# A minibinder for Mycoplasmoides hydroperoxide reductase

Target, hydroperoxide reductase from Mycoplasmoides: MDKKYDITAVLNDDSSINAVSDNFQITLDARPKEKSKGINPLSAFLAGLAACELATANAMAAAKMITLNKALINIKGYRLTNPSDGYFGLRELNIHWEIHSPNEEEEIKEFIDFVSKRCPAHNTLHGTSNFKINISVTLVH

Starting binder: DEEDEEELERMYRNLSNLFAASDLFDVDPEYELIEMMAEHSPLVREFYEEARREGVENLEEFFLEYYRRRQRRQ

Predicted complex (target, then binder):
Amino acid sequence: MDKKYDITAVLNDDSSINAVSDNFQITLDARPKEKSKGINPLSAFLAGLAACELATANAMAAAKMITLNKALINIKGYRLTNPSDGYFGLRELNIHWEIHSPNEEEEIKEFIDFVSKRCPAHNTLHGTSNFKINISVTLVH
Amino acid sequence: DEEDEEELERMYRNLSNLFAASDLFDVDPEYELIEMMAEHSPLVREFYEEARREGVENLEEFFLEYYRRRQRRQ
């Protein structure tokens, strides 16, 4: 059965943006920090990826015999201003996991690789010629 | 007994975590993950085999009914 996802976003008079899915709303804003009322759209794009990675990890931990006491992700990405090749998109993402677990480092690294291969958002981004995804992990016992 | 209660609670927690992401996954990946869990849990093995035998497509709903049946046995 197909999995379908839907979101409607509306531009407000002050240039902020409300995005709605079902009965849930987030506020986005591309204005400079001092005027902003919400998360930058590119940061929200990364937040969707981060949430998908974490939800996938939470769902799969028991199957891989991983105990997750705490997990958090930082994602950093960049794009070029005035790119000479005309590509305005994100060029590289650095996904850093901080994992609190009694499991050993090798087990956690294999687990994160397994999660990355199963995360729908990660899979959607995989394979673009101008889009590198790097993953690192800090394990805390 | 106390060990059986712990195993049932562990099963509930682990499968609840899986189903908390059900909007992201299809039923076939869920079966695969549950089969992996079944390698280490007789309760999950029993649930997995019942679900496979009946061709269950809504694993979360089926699990909640299975869990309630197991609770009544205690």

All structures and outcomes here come from computation, and none has been measured at the bench.

## Positions across the binder's helices

The first candidate changes the binder's Pro29 to Thr. This proline sits in helix 2 and has no consistent contact with the target. Seemingly, the variant's predicted affinity is far higher than that of the starting design, which serves as the first baseline. Thr29 only brushes the target's Met60, but the binder's Phe25, in the preceding loop, now rests against target Pro120 and gives up a backbone hydrogen bond to target Lys3. Removing proline's backbone constraint may let the loop settle more favorably, which is a likelier explanation than the threonine's own faint contact. Thr29 joins the baseline.

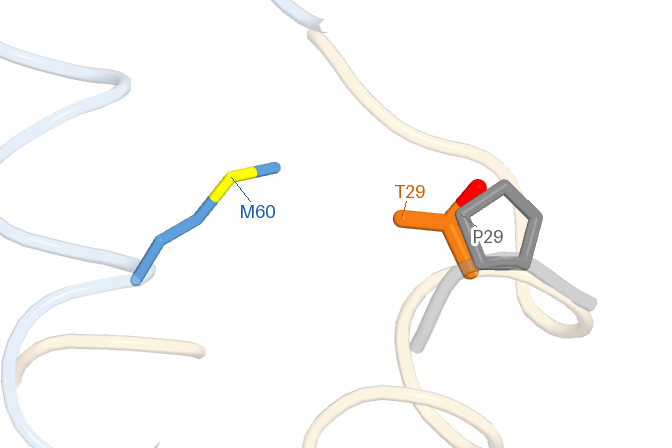
Pro29 to Thr near target Met60, with the old side chain in gray, the new one in orange and target residues in blue. Dashes in these pictures mark polar contacts in a single prediction; some don't hold up in repeat predictions, and the text doesn't count them.

The next edit is Ala21 to Arg, in binder helix 1, where the alanine lightly touches the target's Ala55 and Ala59. With Arg21 in place, the binder is predicted to underperform the baseline by a wide margin. No reliable bound arrangement emerges, so there are no new contacts to read. A long, charged side chain probably cannot fit where a methyl group lies close to the target helix. Ala21 stays.

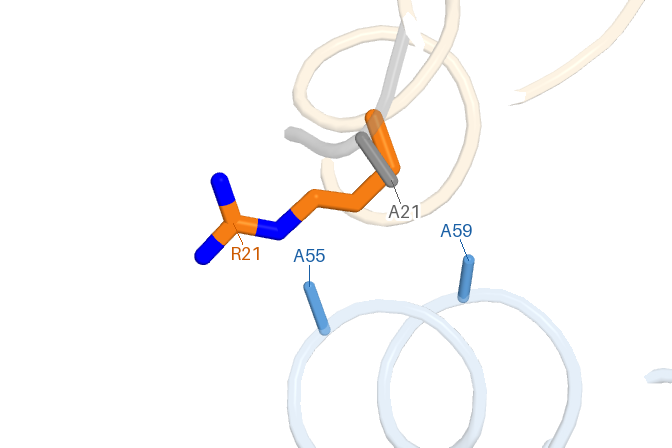
Ala21 to Arg, with target Ala55 and Ala59.

Glu54 to Gln removes a charge from binder helix 3, at a position with no lasting target contact. The predicted binding outcome, with the baseline as the point of comparison, is a wash. The glutamine does not engage the target either, so this position likely lies too far from the interface for its charge to matter much. The edit is not kept.

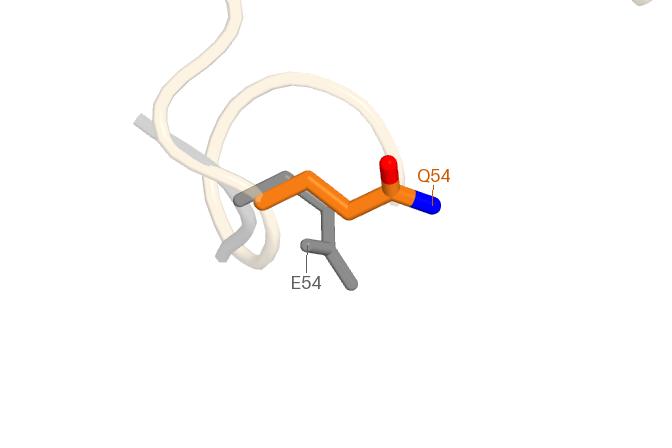
Glu54 to Gln, with no target residue near enough to be drawn.

## Contacts along helices 1 and 2

The same substitution is tried in binder helix 2 as Glu32 to Gln. This glutamate forms a salt bridge with the target's Arg118. The variant's computed affinity comes out lower than the baseline's. Gln32 finds no stable partner, and the binder's Leu33 loses target Phe114, although Ala21 settles closer to target Ala55. Glutamine has nearly the shape of glutamate, so the missing negative charge is the likely cause. Glu32 stays.

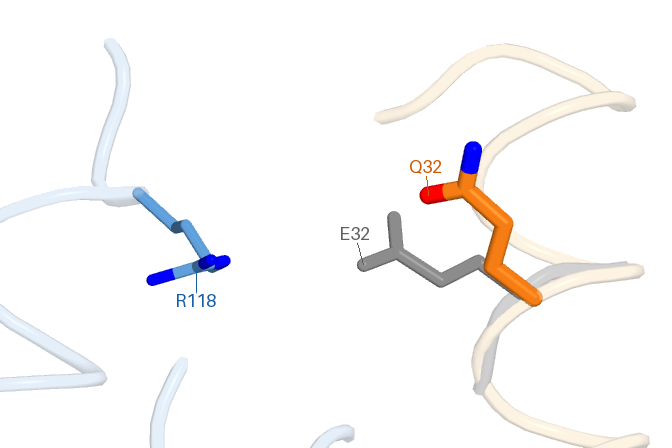
Glu32 to Gln, with target Arg118.

Asp23 to Asn neutralizes a residue near the end of binder helix 1 that makes a backbone hydrogen bond to the target's Tyr5. Carrying Asn23, the binder is expected to roughly match the baseline. The bond to Tyr5 survives, and Phe25 recovers its backbone bond to target Lys3 with no evident benefit. A contact made through the backbone plausibly has little need for the side chain's charge. The baseline keeps Asp23.

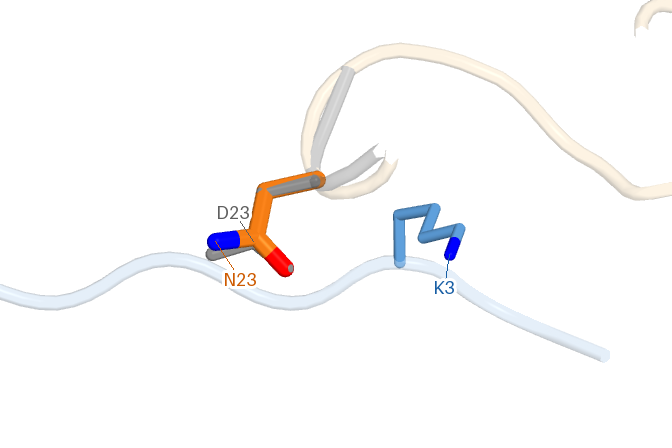
Asp23 to Asn, with target Lys3.

In Met37 to Arg, the edited residue lies in binder helix 2, against the target's Ala62 and Ala63. Relative to the baseline, the modelled result for binding is a loss. Arg37 keeps Ala62 and reaches target Met65, but leaves Ala63. These alanines offer a nonpolar surface and no countercharge, which probably suits methionine better than arginine. Met37 is retained.

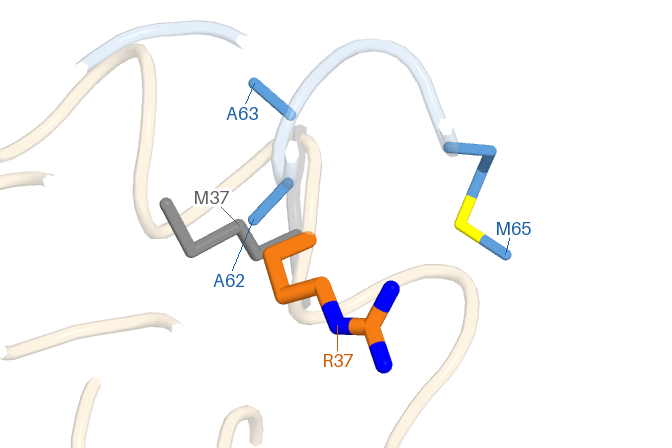
Met37 to Arg, with target Ala62, Ala63 and Met65.

Asn14 to Val alters a residue of binder helix 1 that also leans on target Ala62. Predicted affinity for the target is lower than the baseline's. Val14 still meets Ala62, while Phe25 trades its contact with target Pro120 for the backbone bond to Lys3. The local contacts do not explain the drop, though a slight shift in the binder's seating might. The edit is dropped.

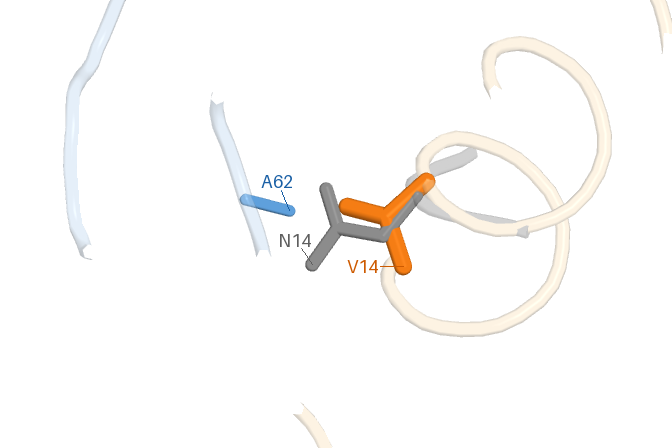
Asn14 to Val, with target Ala62.

Ala21 to Asn returns to the binder alanine that grazes target Ala55 and Ala59, this time with a modestly sized polar residue. With this edit, the binder appears in the model to fall far short of the baseline. Asn21 presses on both alanines, the binder's Leu24 moves against target Ala55 and Thr56, and Phe25 regains its bond to Lys3. However, Phe25 loses target Pro120 and Leu33 loses target Phe114. As with arginine, the likely trouble is size: the extra atoms make contacts of their own while displacing others. Ala21 stays.

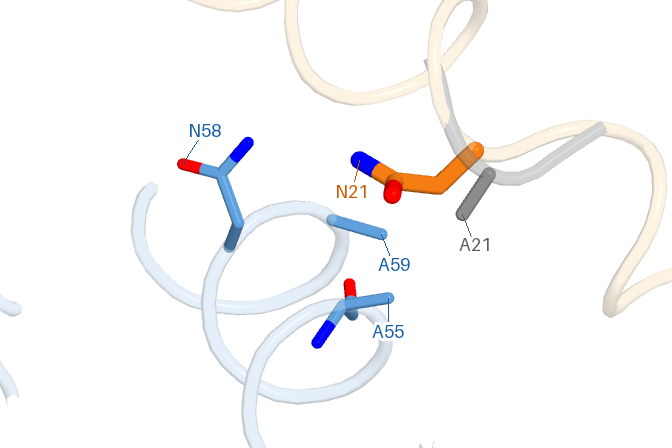
Ala21 to Asn, with target Ala55, Asn58 and Ala59.

Met36 to Arg changes a residue of binder helix 2 that lies against the target's Ala63 and Lys64. The computed binding outcome is a large loss against the baseline. Arg36 retains only Ala63, and both Phe25 on target Pro120 and Leu33 on target Phe114 come away. A positive charge beside Lys64 is probably unwelcome, and the disturbance seems to spread through the hydrophobic contacts. Met36 is retained.

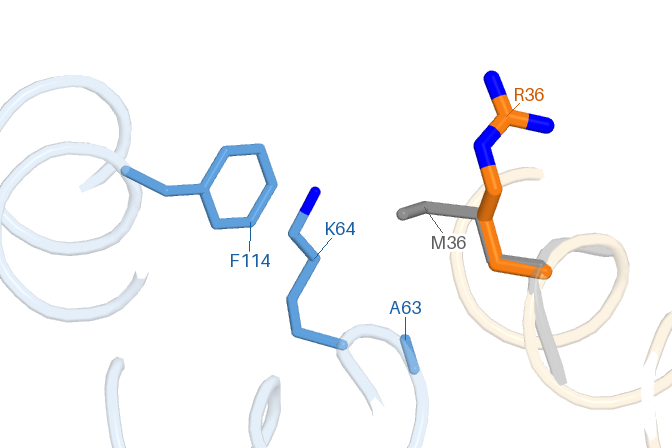
Met36 to Arg, with target Ala63, Lys64 and Phe114.

## The loop and the helix before it

Asp26 to Leu edits the loop between binder helices 1 and 2, where the aspartate has glancing contact with the target's Met1 and Lys3. The variant's affinity is predicted to be lower than the baseline's. Leu26 skims the same residues. Phe25 shifts from target Pro120 to Ala59, and Met36 picks up target Phe114. The aspartate may provide a loose attraction to Lys3 or help shape the loop, and leucine is poorly suited to either job. The edit is not kept.

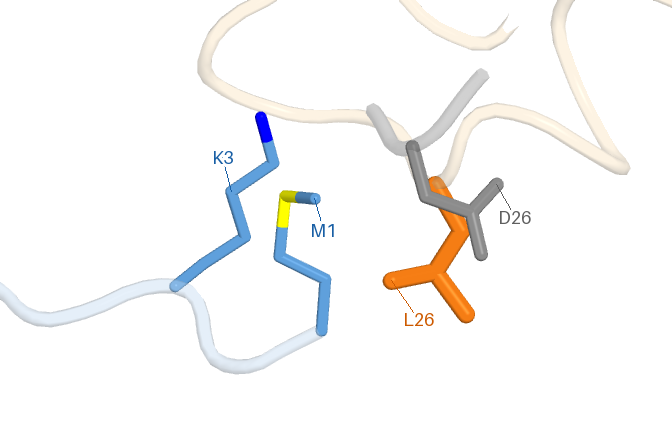
Asp26 to Leu, with target Met1 and Lys3.

Asp26 to Asn is a more conservative edit to the same binder residue beside target Met1 and Lys3, preserving shape and polarity while removing charge. With Asn26, the binder is predicted to underperform the baseline. Only a light touch on Met1 remains, and Phe25 again leaves target Pro120. Since a hydrophobic and a polar replacement both fare worse, the negative charge is probably what matters, even without a steady salt bridge. Asp26 stays.

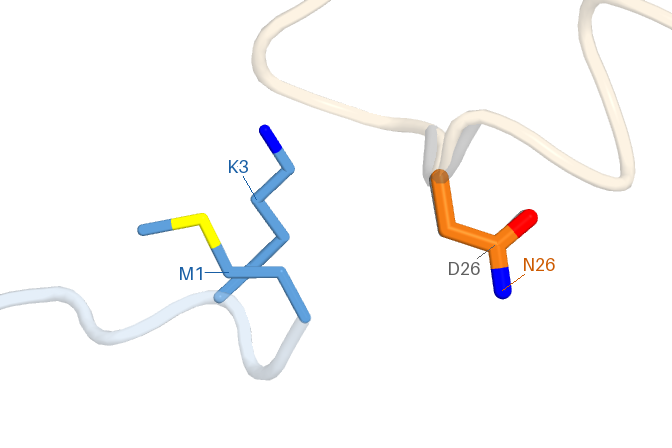
Asp26 to Asn, with target Met1 and Lys3.

Asn17 to Arg lengthens a side chain of binder helix 1 that rests on the target's Asn58. Set against the baseline, the expected effect on binding is about nil. Arg17 keeps the Asn58 contact and adds nothing durable. This position probably has enough access to solvent to accommodate a long, charged residue. The baseline keeps Asn17.

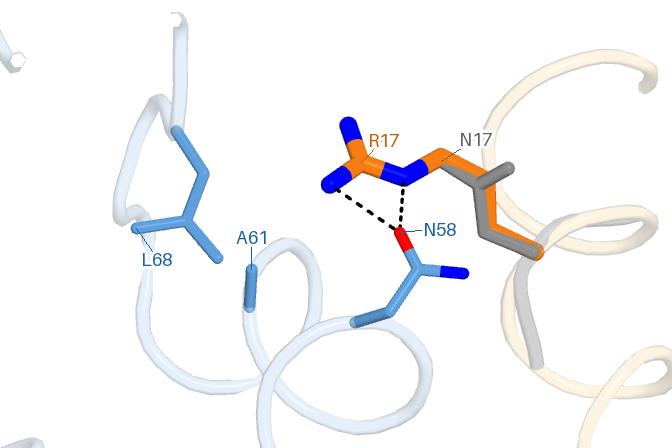
Asn17 to Arg, with target Asn58, Ala61 and Leu68.

Phe25 to Arg replaces the aromatic ring in the binder's loop, which nestles against the target's Thr56, Met60 and Pro120. The computed affinity is far lower than the baseline's. Arg25 holds on to Met60 alone, and Leu33 loses target Phe114, while Ala21 draws closer to target Ala55. The ring likely fills a largely nonpolar hollow that a flexible, charged chain fills badly, and the nearby target Arg118 may add repulsion. Phe25 is retained.

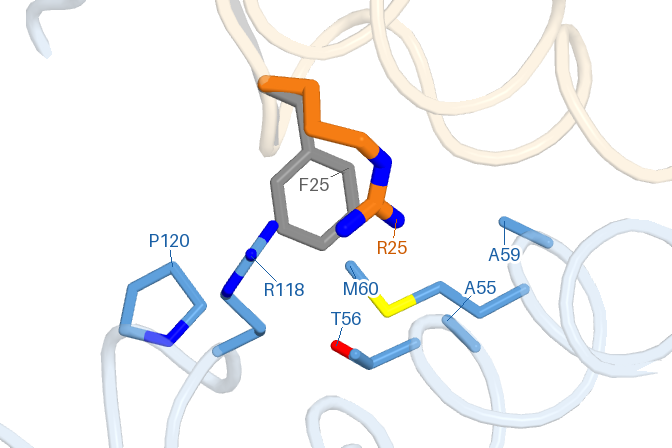
Phe25 to Arg, with target Ala55, Thr56, Ala59, Met60, Arg118 and Pro120.

## The end of helix 1 and the face of helix 2

Ser22 to Met enlarges a residue of binder helix 1 that makes a backbone hydrogen bond to target Lys3. With Met22, the binder is modelled as binding less well than the baseline. The hydrogen bond gives way to a faint touch. Leu24 gains target Cys52, and Phe25 bonds to Lys3 but leaves Pro120. The small serine may let this end of the helix line up with the target's N-terminal segment in a way methionine does not. Ser22 stays.

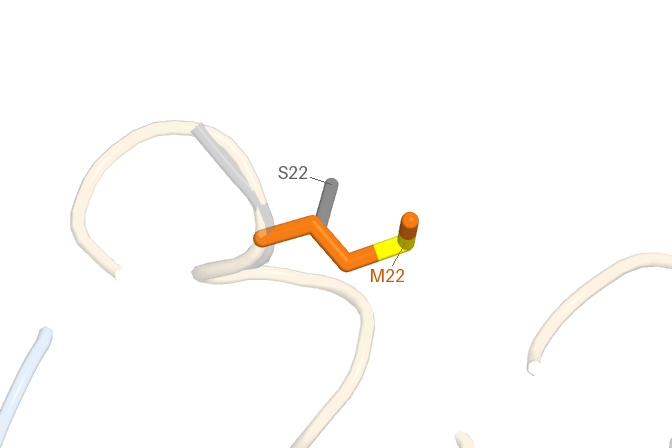
Ser22 to Met, with no target residue close enough to be shown.

Leu24 to Ile swaps isomers at the end of binder helix 1, where the leucine loosely borders the target's Tyr5, Cys52, Ala55, Thr56 and Pro120. The predicted binding outcome, taking the baseline as reference, is a loss. Ile24 sits firmly against Pro120, while Phe25 leaves that proline, meets target Ala59 and regains its bond to Lys3. Isoleucine branches closer to the backbone and may crowd the ring out of its preferred place. Leu24 is retained.

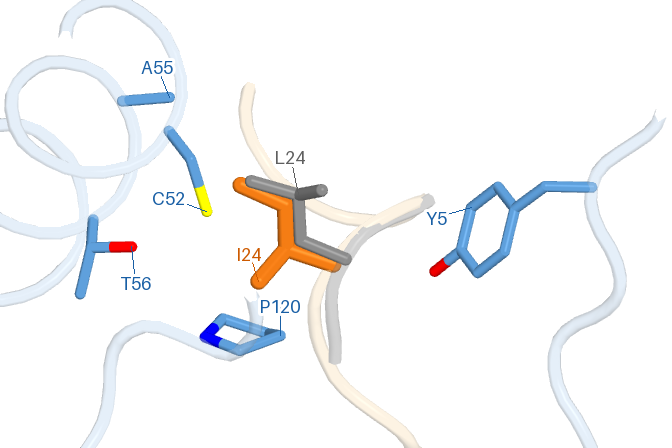
Leu24 to Ile, with target Tyr5, Cys52, Ala55, Thr56 and Pro120.

Ala21 to Trp puts a large aromatic residue at the binder position that lightly meets target Ala55 and Ala59. The variant's predicted affinity is far below the baseline's. Trp21 lies against target Cys52 and Ala55, and Leu24 reaches Pro120. Meanwhile, Ser22 and Asp23 lose their backbone bonds to target Lys3 and Tyr5, and Phe25 loses Thr56. Charged, polar and aromatic replacements all do much worse here, which points to limited space as the shared cause. Ala21 stays.

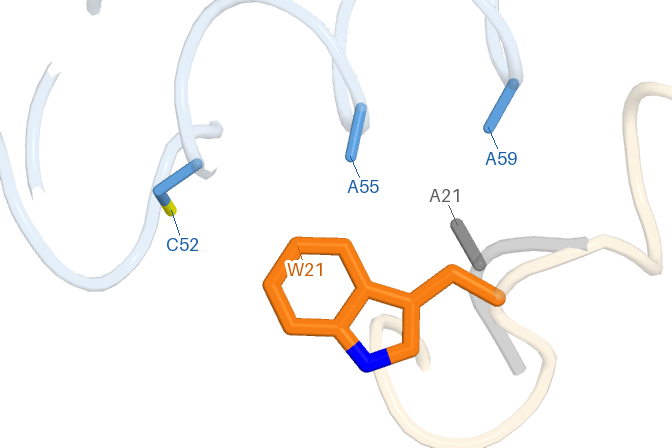
Ala21 to Trp, with target Cys52, Ala55 and Ala59.

Leu18 to Met changes a residue of binder helix 1 that, in the baseline, just reaches target Ala59. With Met18 in place, the binder is expected to perform about as well as the baseline. The methionine makes the same light contact, so either nonpolar side chain seems to serve. Leu33 loses target Phe114 without a clear penalty, suggesting that this loss alone does not account for the earlier drops. The edit is not kept.

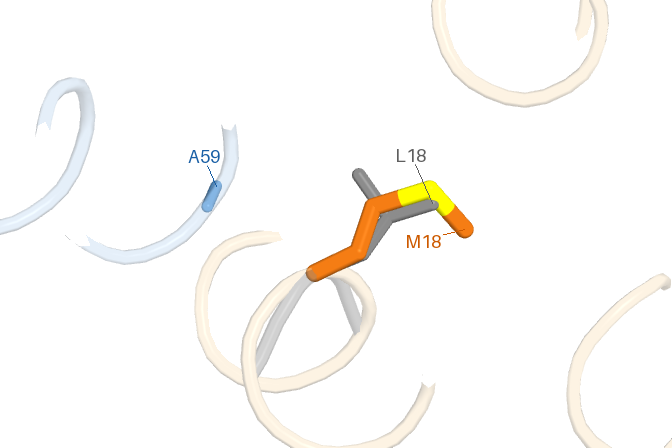
Leu18 to Met, with target Ala59.

Leu33 to Met makes the same substitution in binder helix 2, where the leucine sits against the target's Met60, Ala63 and Phe114. Compared with the baseline, the computed outcome for binding is a gain. Met33 has the same partners, so the contacts alone do not show why. Its unbranched, flexible chain may mold more closely to this hydrophobic patch. Met33 joins the baseline.

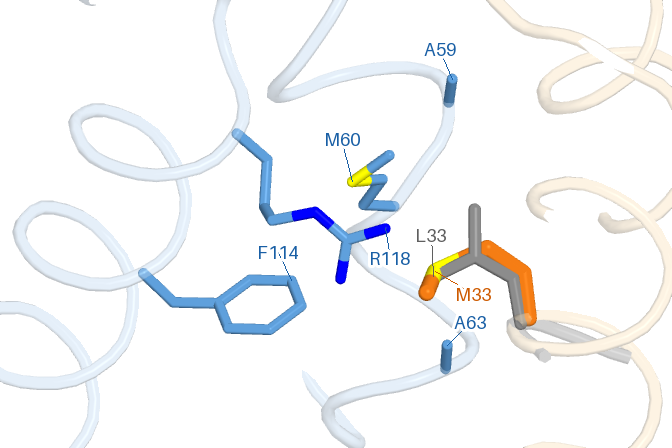
Leu33 to Met, with target Ala59, Met60, Ala63, Phe114 and Arg118.

## What the target wants from a binder

The best design carries Pro29 to Thr and Leu33 to Met. It is predicted to bind far better than the starting design, and its interface is modelled with confidence.

Final binder: DEEDEEELERMYRNLSNLFAASDLFDVDTEYEMIEMMAEHSPLVREFYEEARREGVENLEEFFLEYYRRRQRRQ

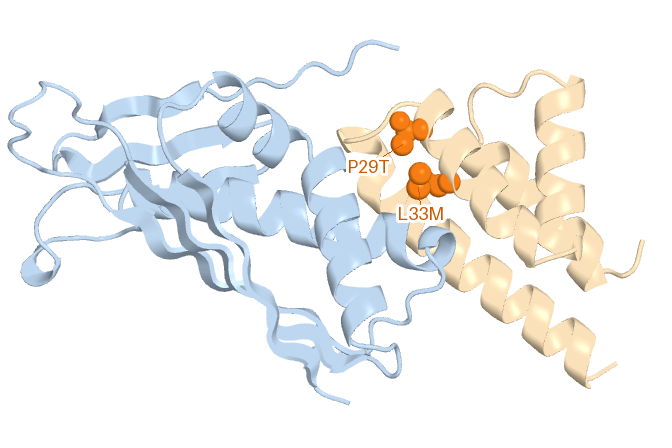
The whole final complex, with the target in pale blue, the binder in pale orange and the side chains that differ from the start as orange spheres.

The predictions favor a hydrophobic center. The binder's Phe25 places an aromatic ring against target Thr56, Met60 and Pro120, and many of the poorer candidates lose the Pro120 contact. Met33, Met36 and Met37 spread flexible, nonpolar chains over target Met60, Ala62, Ala63, Lys64 and Phe114, with the binder's His40 alongside on target Met65. Just before this stretch, position 29 does much better as threonine than as proline.

Around that center, the predictions favor negative charge at binder positions 32 and 26, near target Arg118 and Lys3 respectively. In helix 1 they favor a very small residue at 21, serine at 22, leucine at 24 and asparagine over valine at 14, along with backbone bonds from Ser22 and Asp23 to target Lys3 and Tyr5. Binder positions 17, 18, 23 and 54 tolerate the substitutions tried.

The edits to avoid, on these predictions, are enlarging the binder's Ala21, placing arginine at 25, 36 or 37, and neutralizing Asp26 or Glu32. A new contact is of doubtful value if it unseats the phenylalanine.